Scientist: The target is a DUF3558 family protein from a Demequina bacterium, possibly just one domain of the protein.

Target sequence: MSKLALATRLGAAAAAALLLAGCTAAGGGAASSASPSADPTVSIVAQPDPNHPDPCELLTAADFEEWGGTPEMTDGRFIGSLSGDGRSICRWQPASDELSVPRIQVLLNWEYADIAEQRELSEGIGAKTEDIEIEGASSAYAAYGGRTIAMEVGDYFVQVSYTRPTSKAADVKRACAHFATLVASRLA

Starting design, a 66-residue minibinder: DDEKKRLISPARTPVSIIGDDEKYFQKVKKLVEDNAGNPEDEVIKDLKEMTDNIDKSKEILKILQQ

Here is the predicted structure of the unmutated complex.
């Protein structure tokens, strides 16, 4: 019972799949099936929402160089396929896909910005979280050994992720916290 | 079951830094698998948790689309 309820919470979604099929088929199904707007490409966001901060402006190549990271870290790339509906995502990654080079991601969310609800979602999937303090954030938690930091900054939920799979745990933890602090300071 | 009627929007789905890059994701999983003999290694443990949870998230999304 409780395990099924927990799985249903994570997959409130399993019931929501019925919403897509049911609601779309009943109310707008014929229009959706006949309409190009049902094309998956319609869900890809081309540019950040102009009414909110651009996450790609919150970190720079100079930031990575000053930290002692790799100078080949490229400009930020807006992740349109994962953005939209009150969420905006930027990723910095080298051209190399080697596990020894870092990747950084900044996510802003202004429509689902309740950090307690976001934390429950993450924990429901299996993330072990711990409270942390980030200067400039009213609340923050870390996951995955500090490789992901989520924080509340003003009206935004902010998630900063740093991966460098072959690096020592302490090094990635410090790096993620550093870049989360820079992001928080620049959202002010 | 009133609580279960809530709509799920893309903005409420979990997002990872590696899950959408399948080639890279599989490389990270292989690193974890190749080090399965060191399950208490702090890096391997954290990366395993991360990749396991990404797999869970993908499974949930598949269920939502049924």
């Amino acid at each position: 019972m409780s395990k099924l309820a927990l799985a249903t919470r994570l997959g409130a979604a399993a019931a929501a799949a019925l919403l897509l099929a049911g609601c779309t088929a009943a109310g707008g199904g014929a229009a959706s099936s006949a309409s190009p707007s049902a094309d998956p490409t319609v869900s890809i966001v081309a540019q950040p929402d102009p009414n909110h901060p651009d996450p790609c402006e919150l970190l720079t190549a100079a930031d990575f160089e000053e930290w002692g990271g790799t100078p080949e870290m490229t400009d930020g790339r807006f992740i349109g396929s994962l953005s939209g509906d009150g969420r905006s995502i930027c990723r910095w990654q080298p051209a190399s896909d080697e596990l020894s080079v870092p990747r950084i991601q900044v996510l802003l969310n202004w429509e689902y910005a309740d950090i307690a609800e976001q934390r429950e979602l993450s924990e429901g999937i299996g993330a072990k979280t711990e409270d942390i303090e980030i200067e400039g954030a009213s609340s923050a938690y870390a996951a995955y050994g500090g490789r992901t930091i989520a924080m509340e900054v003003g009206d935004y939920f902010v998630q900063v992720s740093y991966t460098r799979p072959t690096s020592k745990a302490a090094d990635v933890k410090r790096a993620c916290a550093h870049f989360a602090t820079l992001v928080a300071s620049r959202l002010a | 079951d009133d609580e279960k009627k809530r709509l799920i929007s893309p903005a409420r789905t979990p997002v990872s830094i590696i899950g959408d890059d399948e080639k890279y994701f599989q490389k990270v999983k292989k690193l974890v698998e190749d080090n399965a003999g060191n399950p208490e290694d702090e890096v391997i443990k954290d990366l395993k948790e991360m990749t396991d949870n990404i797999d869970k998230s993908k499974e949930i999304l598949k269920i939502l689309q049924q």

Where does it sit?

Colleague: Across target strands carrying R87, R91, R103, L107 and R147, and against a neighbouring helix and loops that include I125, Y144 and P165. Nothing here is measured in a lab: structures and outcomes alike are computed predictions.

Scientist: Take D21Q. The binder's loop residue D21 forms a salt bridge with target R103. Is this mutant predicted to improve on the start?

Colleague: No, it is a large step backward. Q21 hydrogen-bonds to target Q93 and R103, the pose shifts, and several other contacts disappear. A neutral amide probably cannot make up for the lost charge pairing.

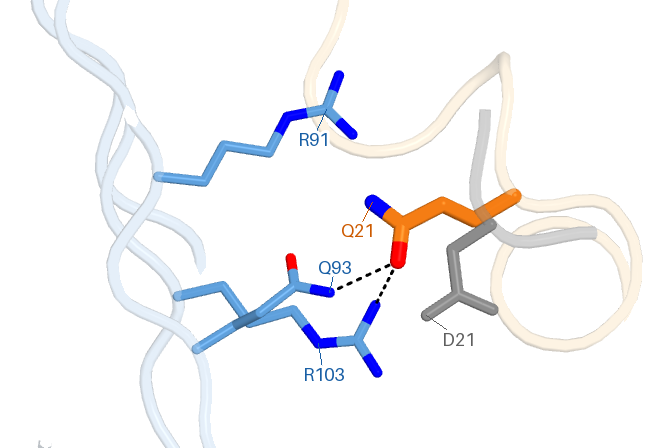
D21Q near target R91, Q93 and R103, with the old side chain gray, the new one orange and target residues blue. Dashes in these pictures mark polar contacts in a single prediction; a bond that most other predictions lack is treated as absent in the text.

Scientist: Consider E42L with L64M, both in binder helix 3. E42 rests against target A169, while L64 has no consistent contact. Is affinity expected to increase?

Colleague: No, a large decrease is expected. The mutant has no reliable pose, so contacts cannot explain the loss, and neither replacement can be blamed individually.

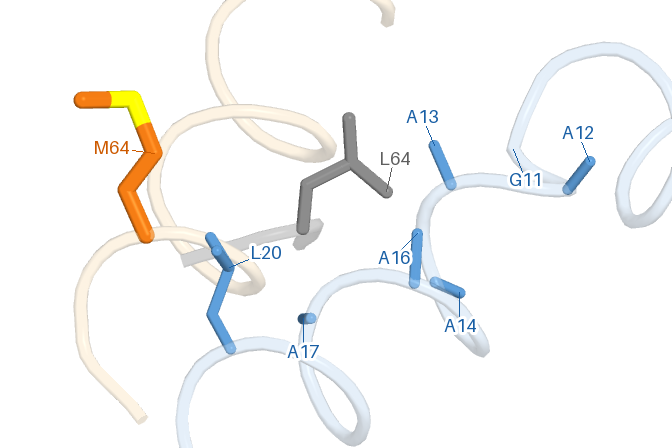
L64M, laid onto the earlier design's pose, with target G11, A12, A13, A14, A16, A17 and L20.

Scientist: Now Y24V with N53T. Y24, in binder helix 2, lies against target D97, L99 and R103. N53, in helix 3, touches target I125 and hydrogen-bonds to Y144 and the G126 backbone. Would this mutant be predicted to bind less well?

Colleague: No, it is predicted to bind better, and becomes the best design so far. V24 keeps D97 and R103; T53 keeps I125 and Y144 but drops the hydrogen bonds. The pose shifts, bringing binder I17 against target R91 and Q93. Smaller side chains may allow a better fit, but the credit belongs to the pair.

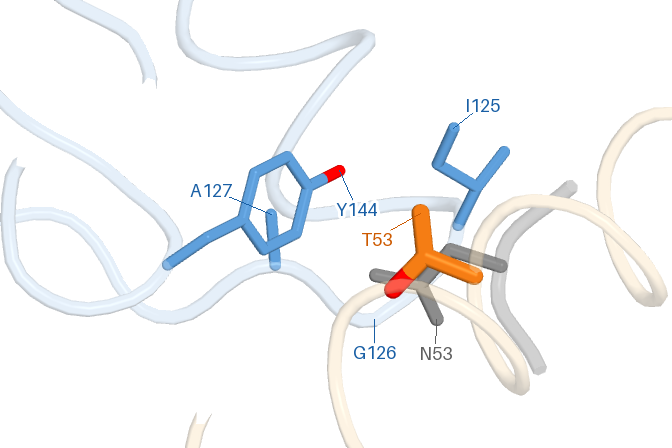
N53T beside target I125, G126, A127 and Y144.

Scientist: Binder R12, in helix 1, leans on target Y112. Is R12K predicted to enhance affinity, reduce it or be neutral?

Colleague: Neutral, so it is not kept. K12 also leans on Y112, and either long, positive side chain seems to serve.

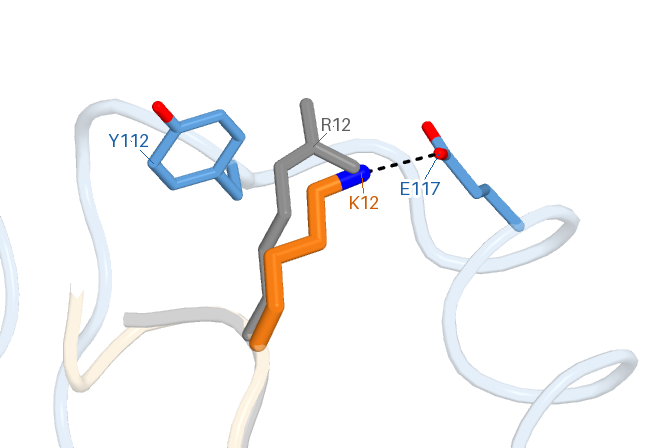
R12K near target Y112 and E117.

Scientist: Next door, binder A11 touches target D85, and its backbone hydrogen-bonds to N109. Is the prediction for A11R better, worse or a tie?

Colleague: A tie, so alanine stays. R11 hydrogen-bonds to the target backbone at S43, S81 and S83, but sits near the similarly charged R87, and binder P10 loses its bond to that arginine. Gains and costs may cancel.

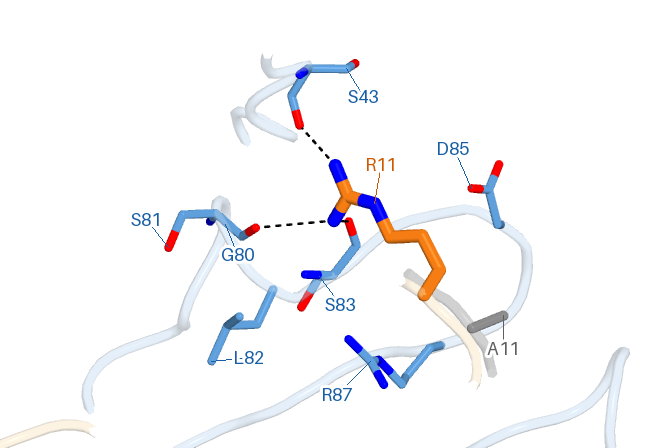
A11R among target S43, G80, S81, L82, S83, D85 and R87.

Scientist: Binder T53 sits against target I125 and Y144. Does T53S send predicted binding up, down or leave it flat?

Colleague: Flat, and threonine stays. S53 keeps both neighbours and hydrogen-bonds to Y144 and the I125 backbone. Threonine's extra methyl appears dispensable, and the added bonds bring no clear gain.

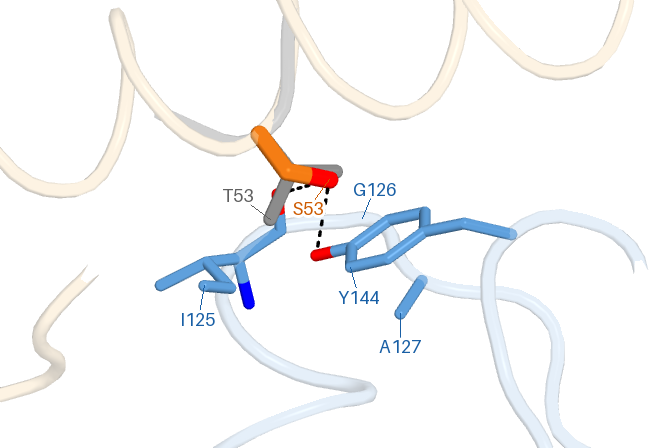
T53S beside target I125, G126, A127 and Y144, with the old binder laid onto the new pose.

Scientist: In binder helix 1, the P10 backbone hydrogen-bonds to target R87. Is P10F a predicted improvement on the best design so far?

Colleague: Yes, and it is carried forward. F10 settles against L121, S122 and I125 on the target helix, where its ring probably buries a largely nonpolar patch. The pose shifts too: binder R6 reaches target Y112 and E117, and binder S9 bonds to target R87, while binder A11 and R12 lose their earlier contacts. Removing proline may also help that rearrangement.

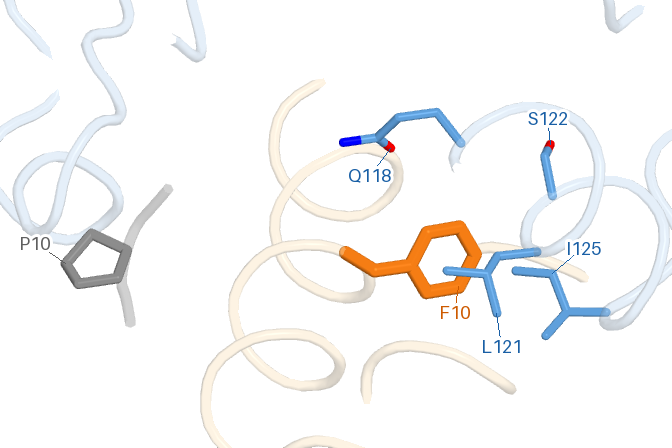
P10F near target Q118, L121, S122 and I125, with the old binder laid onto the new pose.

Scientist: T13, in the same binder helix, now touches target L107, F157 and Q159, with a backbone hydrogen bond to Q159. Is T13N expected to raise affinity?

Colleague: No change is expected, so it is set aside. N13 keeps L107 and the backbone bond, loses F157 and hydrogen-bonds to target Q118. That looks like an even trade of packing for a polar contact.

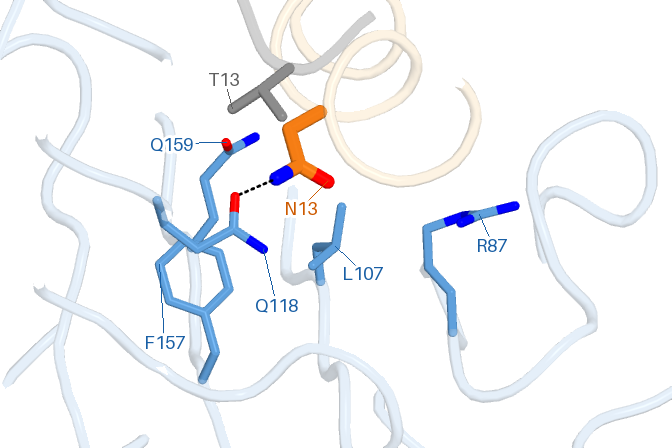
T13N among target R87, L107, Q118, F157 and Q159.

Scientist: Binder L47, in helix 3, lies against target R147 and P165. Would L47V weaken predicted binding?

Colleague: No, it is predicted to bind about as well, and leucine stays. V47 touches the same pair, while binder V28 and L31 also reach P165, perhaps compensating for the shorter side chain.

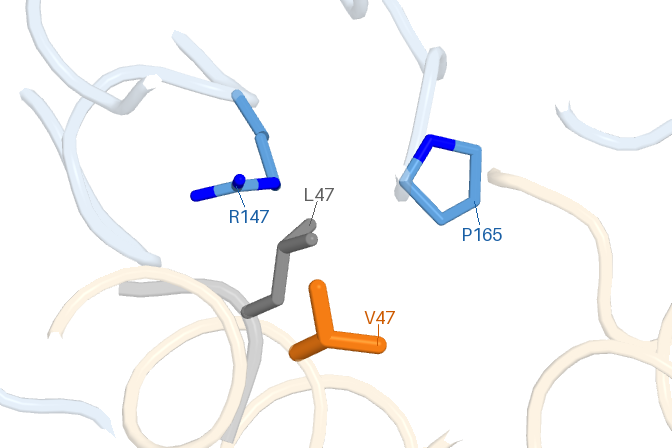
L47V beside target R147 and P165.

Scientist: Its neighbour in the binder, D46, touches target Y144 and G145 and forms a salt bridge with R147. How would you categorise the predicted effect of D46N?

Colleague: Affinity-neutral, and it is not adopted. N46 retains Y144 and G145 without the salt bridge, so that charge pair seems to contribute little overall.

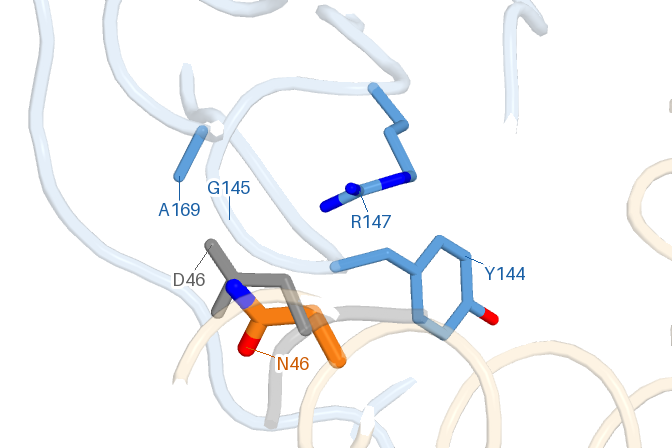
D46N near target Y144, G145, R147 and A169.

Scientist: Back to binder T13, against target L107, F157 and Q159. Is T13Q predicted to be better, worse or tied?

Colleague: Tied, so threonine stays. Q13 keeps L107, F157 and the backbone bond to Q159, and adds hydrogen bonds to target N109 and Q118. Binder I17 and T53 lose some contacts, which may offset the additions.

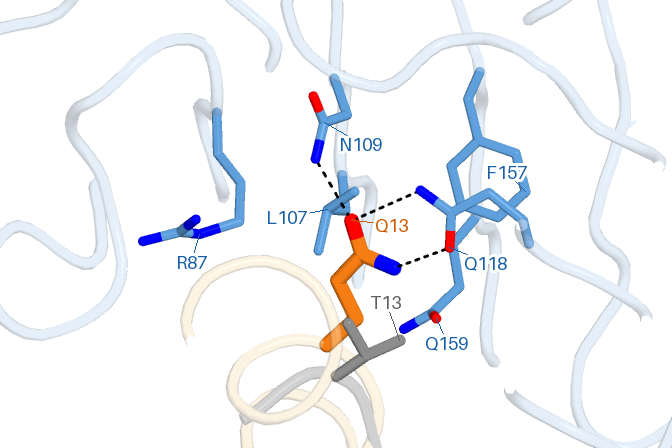
T13Q among target R87, L107, N109, Q118, F157 and Q159.

Scientist: Combine T13N with V43N. T13 has those same neighbours, and V43, in binder helix 3, touches target K168 and A169. Is the prediction up, down or flat?

Colleague: Flat, and neither is kept. N13 behaves as before, while N43 swaps its packing for hydrogen bonds to target R147 and the P165 backbone. Since T13N alone also ties, position 43 seems to accept either chemistry.

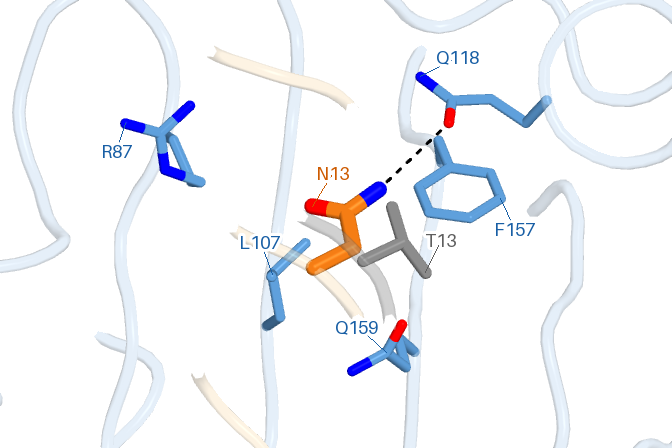
T13N, from the double mutant, with target R87, L107, Q118, F157 and Q159.

Scientist: What about V24Y with T53S? Binder V24 now touches only target R103, while T53 lies along I125, G126 and A127 and hydrogen-bonds to Y144. Is an improvement predicted?

Colleague: No, it is roughly equal, so V24 and T53 remain. Y24 regains target D97 and L99, and S53 bonds to Y144 and the I125 backbone, while binder K23 loses its salt bridge to D97. Valine is apparently not essential at 24 in this setting.

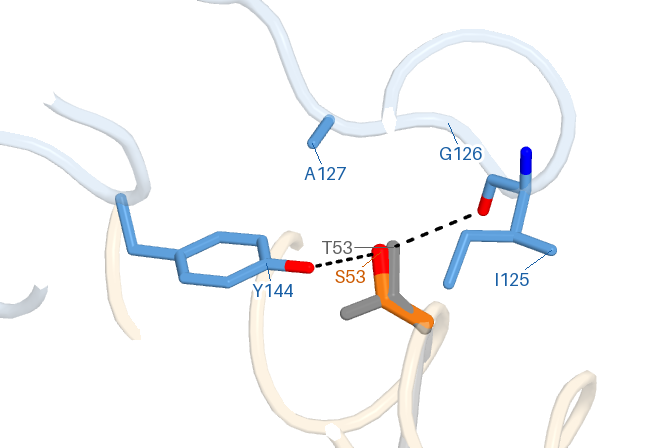
T53S, from the double mutant, with target I125, G126, A127 and Y144.

Scientist: That K23, in binder helix 2, both touches target D97 and pairs with its charge. Is K23R expected to increase affinity?

Colleague: No change is expected, and lysine stays. R23 still touches D97 but makes no salt bridge, which suggests the bridge matters little.

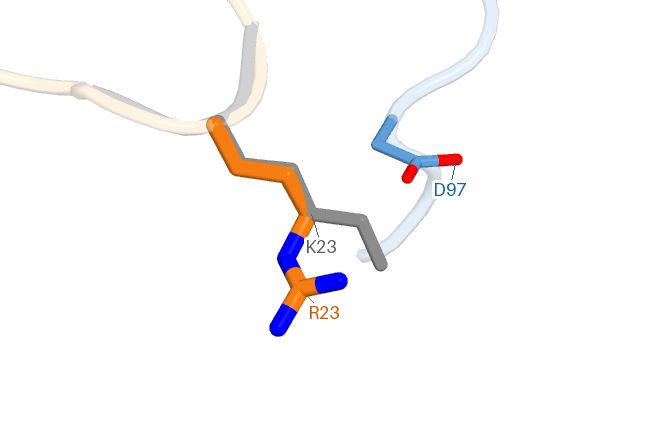
K23R beside target D97, with the old binder laid onto the new pose.

Scientist: Binder K5, in helix 1, only grazes target Y112. Would K5E be predicted to bind less well?

Colleague: No, about as well, and it is not kept. E5 comes near the negative target D85, but this peripheral position may be exposed enough to soften the repulsion.

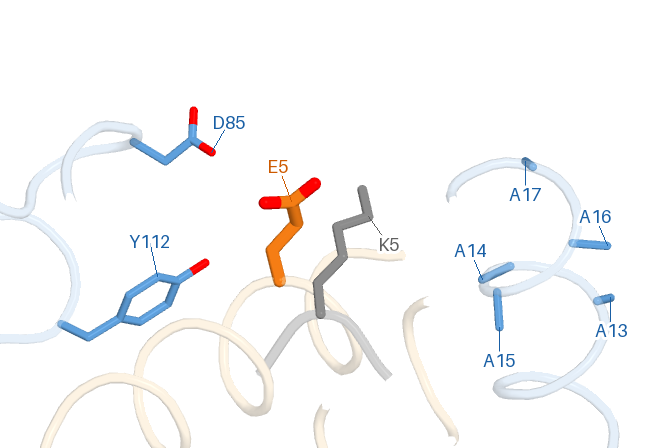
K5E with target A13, A14, A15, A16, A17, D85 and Y112.

Scientist: Which design comes out best overall?

Colleague: The one carrying P10F, Y24V and N53T. It is predicted to bind better than the start, with a confidently modelled interface.

Final sequence: DDEKKRLISFARTPVSIIGDDEKVFQKVKKLVEDNAGNPEDEVIKDLKEMTDTIDKSKEILKILQQ

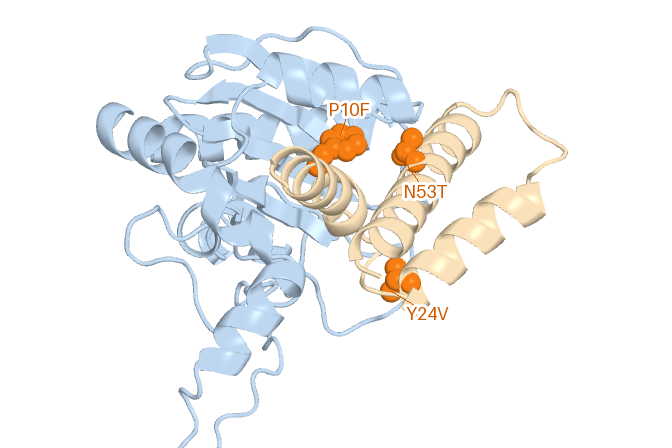
The final complex, with the target pale blue, the binder pale orange and side chains that differ from the start as orange spheres.

Scientist: So what does this target want from a binder?

Colleague: The predictions favor a large nonpolar side chain, here phenylalanine, at binder position 10, against target L121 and I125. They favor a small hydroxyl-bearing residue at 53, beside target I125 and Y144, though that gain appears only together with Y24V. Binder position 13 holds target L107 and Q159 with threonine, asparagine or glutamine, and either leucine or valine at 47 covers target P165. Binder R6 and D20 pair with target E117 and R91, but their importance is untested.

The predictions argue against combining E42L with L64M, and against glutamine in place of binder D21, at least in the starting pose, where the aspartate pairs with target R103. Charge pairs are not all alike, since those from binder 23 and 46 appear expendable. Extra hydrogen bonds from positions 11, 13, 43 or 53 bring no predicted gain, so they are a poor reason by themselves to prefer a design.